A leucine on the edge of a β-sheet marked the middle of the site on the target, a bacterial dTDP-4-dehydrorhamnose 3,5-epimerase. A 73-residue minibinder laid its third strand along that edge and covered the leucine with side chains from this strand and its second helix. All structures and binding effects described here were computed rather than measured, and may be mistaken.

Target sequence: MSQGQIHDVLVVPLKKVVNERGHLLEVQRNDDCHFPGFGQVYLTATKPGVVKAWYRHHRQIDQIALAEGTLQLVLYDARDASPTCGMVQEILIDDNQPALVQIPTGIWHGFRAVGNEPALLLHLNTIPYSFEDTDEDRLPSAAPEIPFRWDA

Starting binder sequence: MTLEEFLKKAENWKPEVLAFDELPEKGSTGGVFLLDGVIFDFEAYGLVPEEEAVELFKEMVIEGYAERIRRAQ

Folding the sequences together gives this model.
């Protein structure tokens, strides 16, 4: 198992503006050089300590930003033709280091809410959800096919 | 663009609400807004209705851009 930076995964630092009434995060502009297109935006909440893994898409590019909390995001490159095939990448995102992570097709990904607060994830995906074709592979969080253990 | 020209343009902004949710564990309100081709994540401290959150969001965006314009002039 090797750790490092997976080919074509982007981690884009974001700027947060804060005042006494709230905070604001500019997540993505349609003129960003990394803008992959717009399909669907939604929010999900993950309770503290809960693991949600593993997901993989074949057509959809996933982008994840953190609106609240602390997130351990884990990626695994199972693409046979990739120069980083077999690599695991761990990314810690929190309120003090906000980032947008762009996950190319073919990458297994999962995450865990760390700390005592829920993690509120912003998903910015290039293809709208379709009940008839979800474009989603799944494996259990403990799947032996992925060389990463959430309990380690 | 002058500050006056900007403020007149911003008066007519109509952000699109892409997502809106209460965050009861934090006592806050979260929104995802699309404005002028930019996707923003916004949090209002307190549990506020959507209409109020949109107005707070607009005020915060306006304040930030107006400050940038003032510094450039």
């Amino acid at each position: 198992m090797s750790q490092g930076q997976i080919h074509d995964v982007l981690v884009v630092p974001l700027k947060k503006v804060v005042n006494e009434r709230g905070h604001l995060l500019e997540v993505q502009r349609n003129d960003d050089c990394h803008f992959p297109g717009f399909g669907q935006v939604y929010l999900t909440a993950t309770k503290p300590g809960v693991v949600k893994a593993w997901y993989r898409h074949h057509r959809q590019i996933d982008q994840i930003a953190l609106a609240e909390g602390t997130l351990q995001l884990v990626l695994y490159d199972a693409r046979d033709a990739s120069p980083t095939c077999g690599m695991v990448q761990e990314i810690l995102i929190d309120d003090n280091q906000p980032a947008l992570v762009q996950i190319p097709t073919g990458i297994w990904h999962g995450f865990r809410a760390v700390g005592n607060e829920p993690a509120l994830l912003l998903h910015l995906n290039t293809i709208p959800y379709s009940f008839e074709d979800t474009d989603e592979d799944r494996l259990p969080s403990a799947a032996p096919e992925i060389p990463f253990r959430w309990d380690a | 663009m002058t500050l006056e020209e900007f403020l007149k343009k911003a008066e007519n902004w109509k952000p699109e609400v892409l997502a809106f949710d209460e965050l009861p564990e934090k006592g806050s309100t979260g929104g995802v807004f699309l404005l002028d081709g930019v996707i923003f994540d916004f949090e209002a401290y307190g549990l506020v209705p959507e209409e109020e959150a949109v107005e707070l969001f607009k005020e915060m965006v306006i304040e930030g851009y107006a400050e940038r314009i003032r510094r450039a002039q």

Each variant was compared with the parent sequence, meaning the best design up to that point. The first, M60T, came out behind in the prediction. In the binder's second helix, M60 had rested against the central leucine, target L24, and against target V17, V18, N19 and H23. The variant could not be placed reliably, but a short, branched threonine probably failed to span this patch as the flexible methionine had.

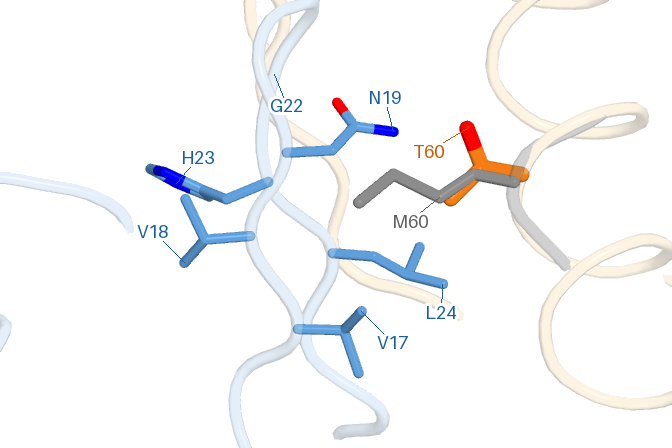
M60T is laid onto the parent pose near target V17, N19 and L24, with the old side chain gray, the new one orange and target residues blue. These views use one predicted model apiece and draw its polar contacts as dashes; the description keeps to bonds found in a majority of the models.

The V32M variant was expected to be a weaker binder. From the binder's second strand, V32 had touched target L43 and L122, whereas methionine gave no dependable binding arrangement. Both side chains are nonpolar, which suggested a problem of length or shape.

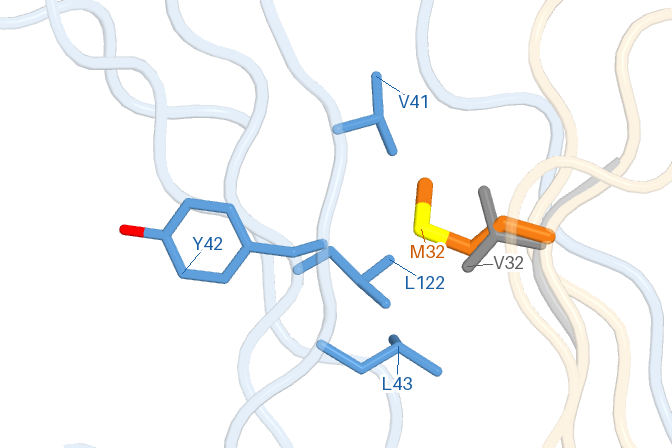
V32M is shown with target V41, L43 and L122.

D41I came out far ahead in the prediction and entered the parent sequence. On the binder's third strand, aspartate had formed a backbone hydrogen bond with target L25 and touched target A67. Isoleucine kept both interactions and also reached target V27 and L122. The likely benefit was twofold: more nonpolar surface was covered, and a carboxylate no longer had to give up water in a greasy setting. Elsewhere, binder Y45 and Y65 gained hydrogen bonds to target H23 and R29, respectively, while binder L18 lost touch with target V41.

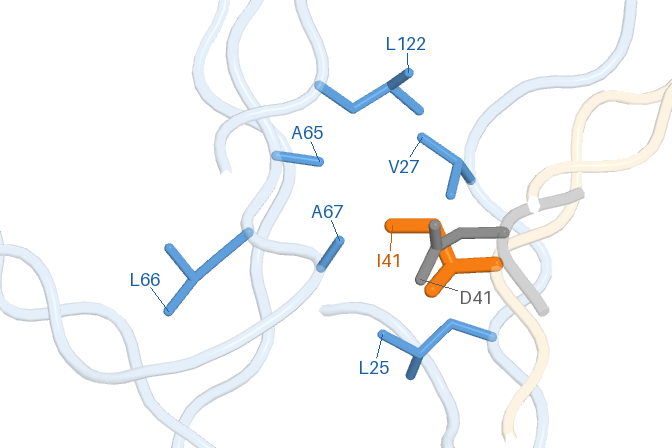
D41I is shown among target L25, V27, A67 and L122.

Together, G37D and M60Y fell far behind in the prediction. Binder G37, in the loop before the third strand, had made a backbone hydrogen bond with target N30, and binder M60 had covered the patch around target V17 and L24. No credible complex emerged. Aspartate may have strained the loop, or the rigid tyrosine ring may have crowded the patch, but the two effects could not be separated.

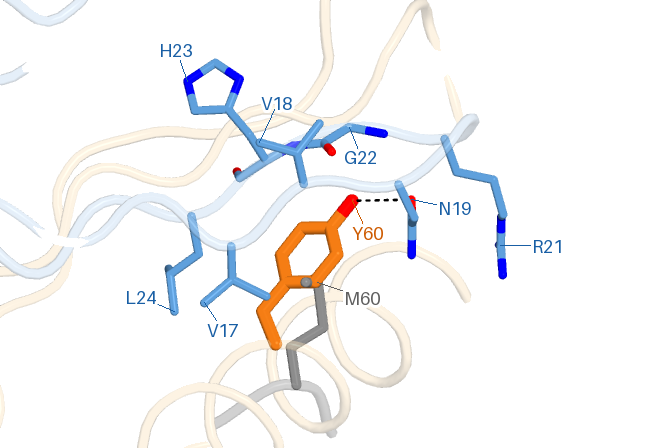
M60Y is shown beside target V17, N19, G22 and L24.

With G30L, the design was expected to be a stronger binder, and the mutation was carried forward. Glycine at this second-strand position had made no lasting contact, whereas leucine reached target A67, plausibly extending the nonpolar cluster around binder I41. Binder L18 also regained target V41, and binder L23 met target E68.

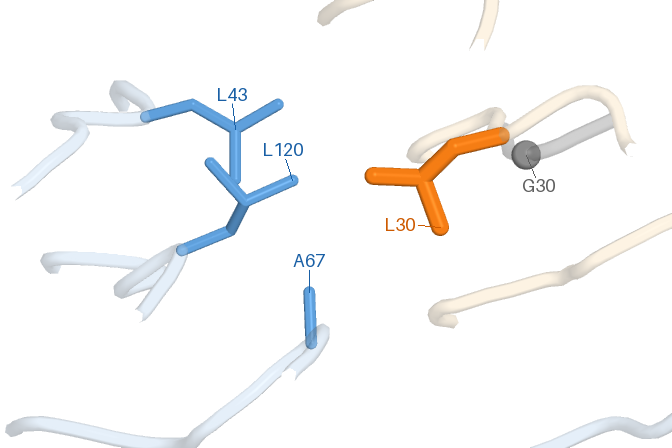
G30L is shown with target L43, A67 and L120.

I39F came out about level in the prediction and was not retained. Both residues joined the binder's third strand to target V27 and Q28 through backbone hydrogen bonds, and both touched target L124. The ring additionally reached target F38 and V41, while elsewhere some contacts formed and others lapsed. There was apparently room for a larger hydrophobic group, though no net reward for it.

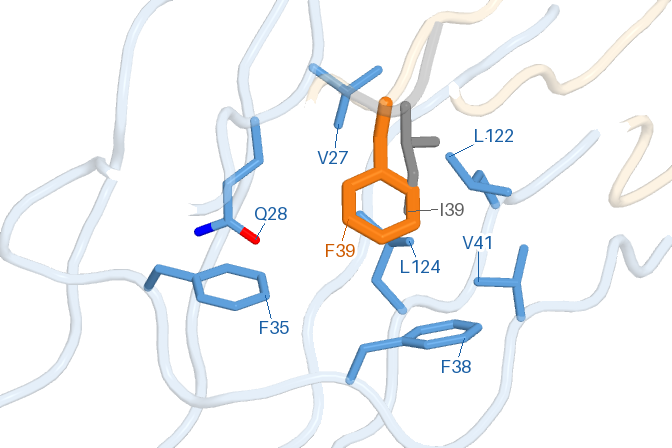
I39F is shown among target V27, F38, V41 and L124.

The variant carrying L30F and Y45H was expected to be a weaker binder. Binder F30 kept leucine's contact with target A67 and added target E68 and L120. On the binder's third strand, H45 preserved the backbone bond to target R21, but lost tyrosine's hydrogen bond to target H23 and exchanged packing against target E20 for a hydrogen bond to its backbone. These contacts did not clearly explain the setback, and neither mutation was tested alone.

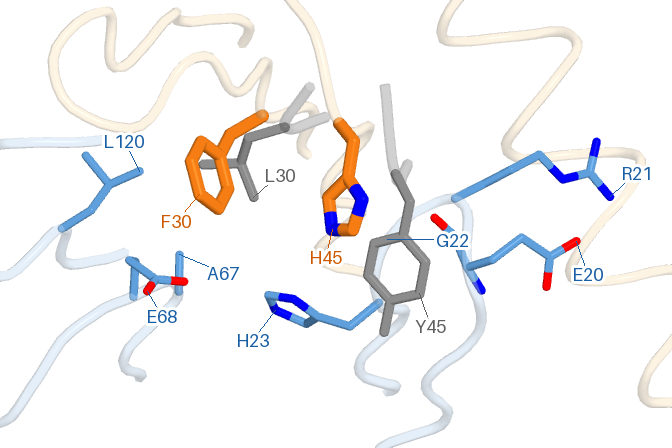
Y45H and L30F are shown with target E20, R21, H23, A67, E68 and L120.

V38T left the prediction essentially unchanged, so the parent sequence kept valine. Threonine lay against target E26 and R29 from the binder's third strand, just as valine had. The two side chains have nearly the same branched shape, and a hydroxyl was presumably easy to accommodate beside charged neighbours.

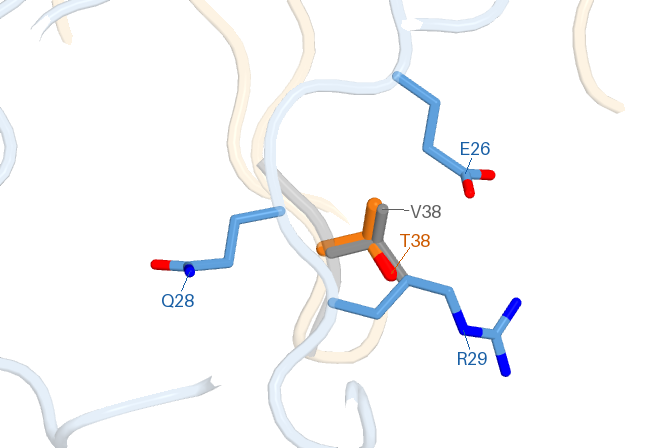
V38T is shown next to target E26, Q28 and R29.

L56K was expected to bind about as well as the parent sequence and was not adopted. Leucine in the binder's second helix had leaned on target R21, which lysine only grazed. Binder F42 and E59 picked up contacts with that arginine, perhaps making up the difference.

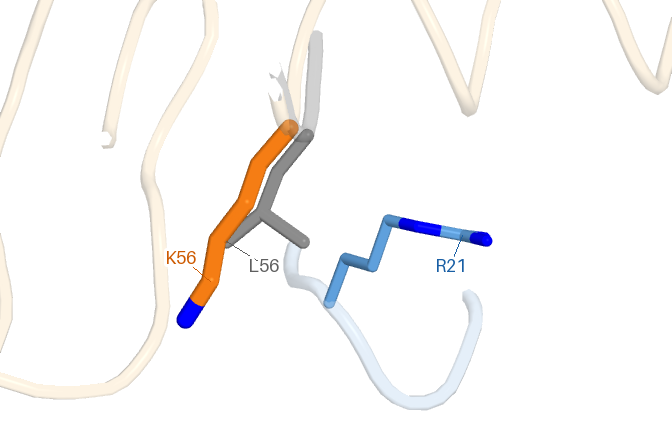
L56K is shown beside target R21.

Combining G37S with V38A put the design far behind in the prediction. The original binder residues had supplied the backbone bond to target N30 and the packing against target E26 and R29, and the variant had no trustworthy placement. The loop may have needed glycine's backbone freedom, or alanine may have supported the strand less well than a branched residue. Either or both could have been responsible.

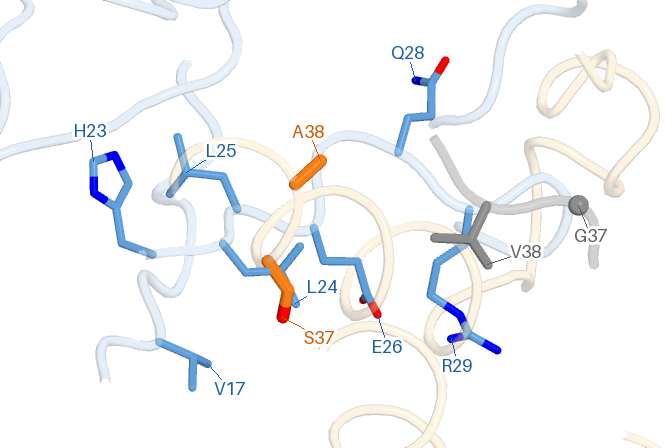
V38A and G37S are laid onto the parent pose near target E26, Q28 and R29.

F40E with I41V was expected to give a much weaker binder. In the middle of the binder's third strand, F40 had covered target L24 and E26, while I41 had fitted among target L25, V27, A67 and L122. How the variant would sit remained uncertain. Glutamate would bring negative charge close to both a leucine and another glutamate, and valine would fill less space, so each was a plausible contributor.

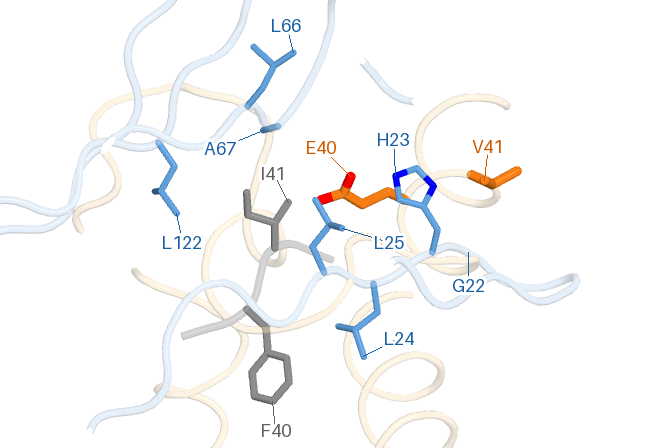
I41V and F40E are superimposed on the parent pose with target L24, L25, A67 and L122.

The pair F40K and M60I came out far behind in the prediction. Binder F40 and M60 had converged on target L24 from strand and helix, and no reliable complex was obtained without them. Although lysine could in principle pair with target E26, losing the aromatic ring, introducing a branched residue into the helix, or both may have spoiled the cover over the leucine.

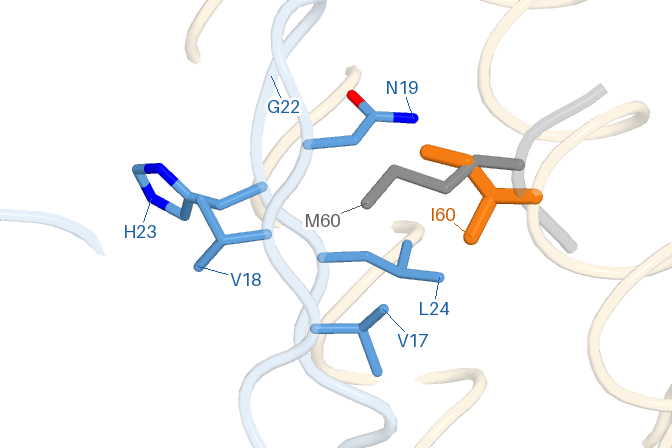
M60I is laid onto the parent pose beside target V17, N19 and L24.

Y45V came out neither ahead nor behind in the prediction, and tyrosine stayed. Valine kept the backbone bond and packing with target R21, but gave up the contacts with target E20 and G22 and the hydrogen bond to target H23. The backbone pairing seemed to matter more than the ring, although a new salt bridge between binder E59 and target R21 may have compensated.

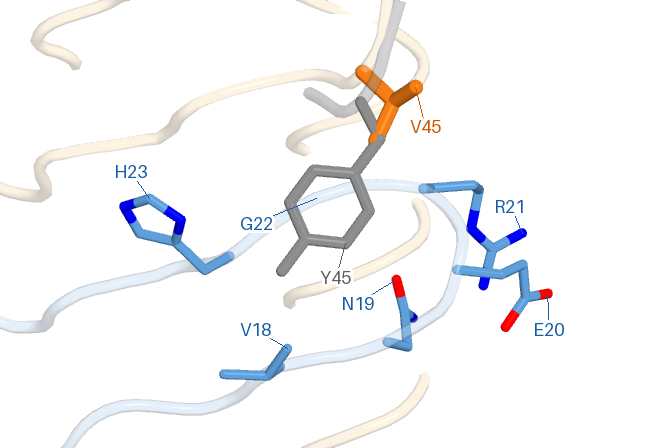
Y45V is shown with target E20, R21, G22 and H23.

For Y45Q, predicted binding was about the same, and the parent sequence stood. Of tyrosine's interactions, glutamine preserved only the backbone bond to target R21, while binder E59 again paired with that arginine. Tolerance of both a small nonpolar residue and a longer polar one suggested that this position was undemanding.

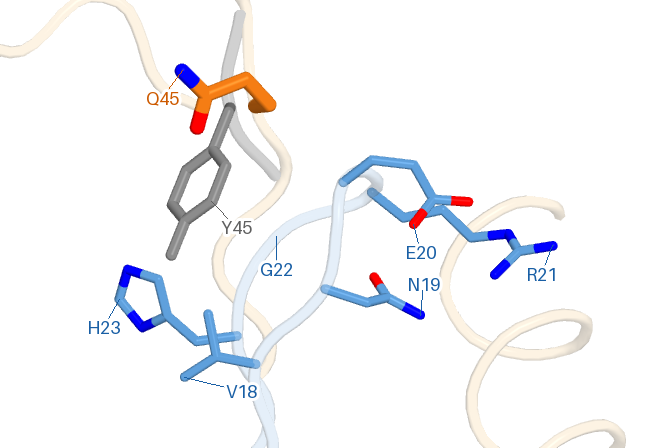
Y45Q is shown alongside the target stretch from V18 to H23.

A much weaker binder was expected from V32Y combined with I41L. Binder V32 and I41 had both touched target L122 from their respective strands, and the variant found no convincing position on the target. Tyrosine may have been too large, in keeping with the V32M result, but leucine's different branching could also have disturbed the fit at binder position 41.

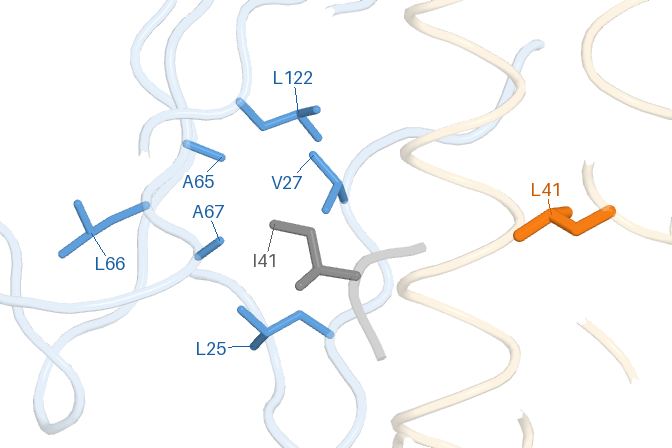
I41L is superimposed on the parent pose among target L25, V27, A67 and L122.

Y45F and G64V together came out ahead in the prediction, and both were kept. Binder F45 retained the backbone bond to target R21 and lay along target E20 through H23, with packing replacing the hydrogen bond to the histidine. In the binder's second helix, V64 reached target V17, where glycine had made no steady contact. Binder E59 also gained a salt bridge to target R21, while binder E43 lost its side-chain contacts with target H23. Added nonpolar coverage was a reasonable explanation, but neither mutation could be credited alone.

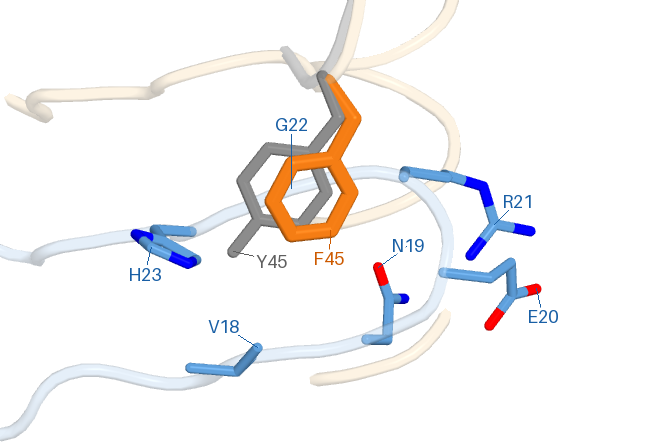
Y45F is shown beside target E20, R21, G22 and H23.

That variant was the best overall. Carrying G30L, D41I, Y45F and G64V, it had a confidently modelled interface and was expected to be a far stronger binder than the starting design.

Final binder sequence: MTLEEFLKKAENWKPEVLAFDELPEKGSTLGVFLLDGVIFIFEAFGLVPEEEAVELFKEMVIEVYAERIRRAQ

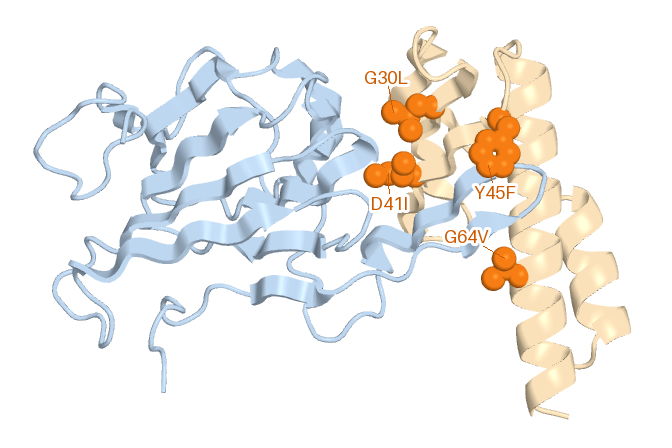
The whole final complex is shown with the target pale blue, the binder pale orange and the side chains that differ from the start as orange spheres.

The predictions favored a binder that extended the target's sheet, with backbone hydrogen bonds from binder positions 37, 39, 41, 43 and 45, and with closely fitted nonpolar side chains on both faces of that strand. Toward target V27, A67 and L122, the clearest preference was for isoleucine over aspartate at binder position 41, supported by leucine at 30 and a compact valine at 32. Toward target L24 and V17, the favored binder kept methionine at 60 and phenylalanine at 40, and added valine at 64 jointly with phenylalanine at 45. There was latitude in the binder for threonine at 38, phenylalanine at 39, valine or glutamine at 45, and lysine at 56.

The predictions argued against aspartate at binder position 41, a longer side chain at 32 and threonine at 60. Charge at binder position 40 and replacement of the glycine at 37 also looked best avoided, although that evidence came only from paired mutations.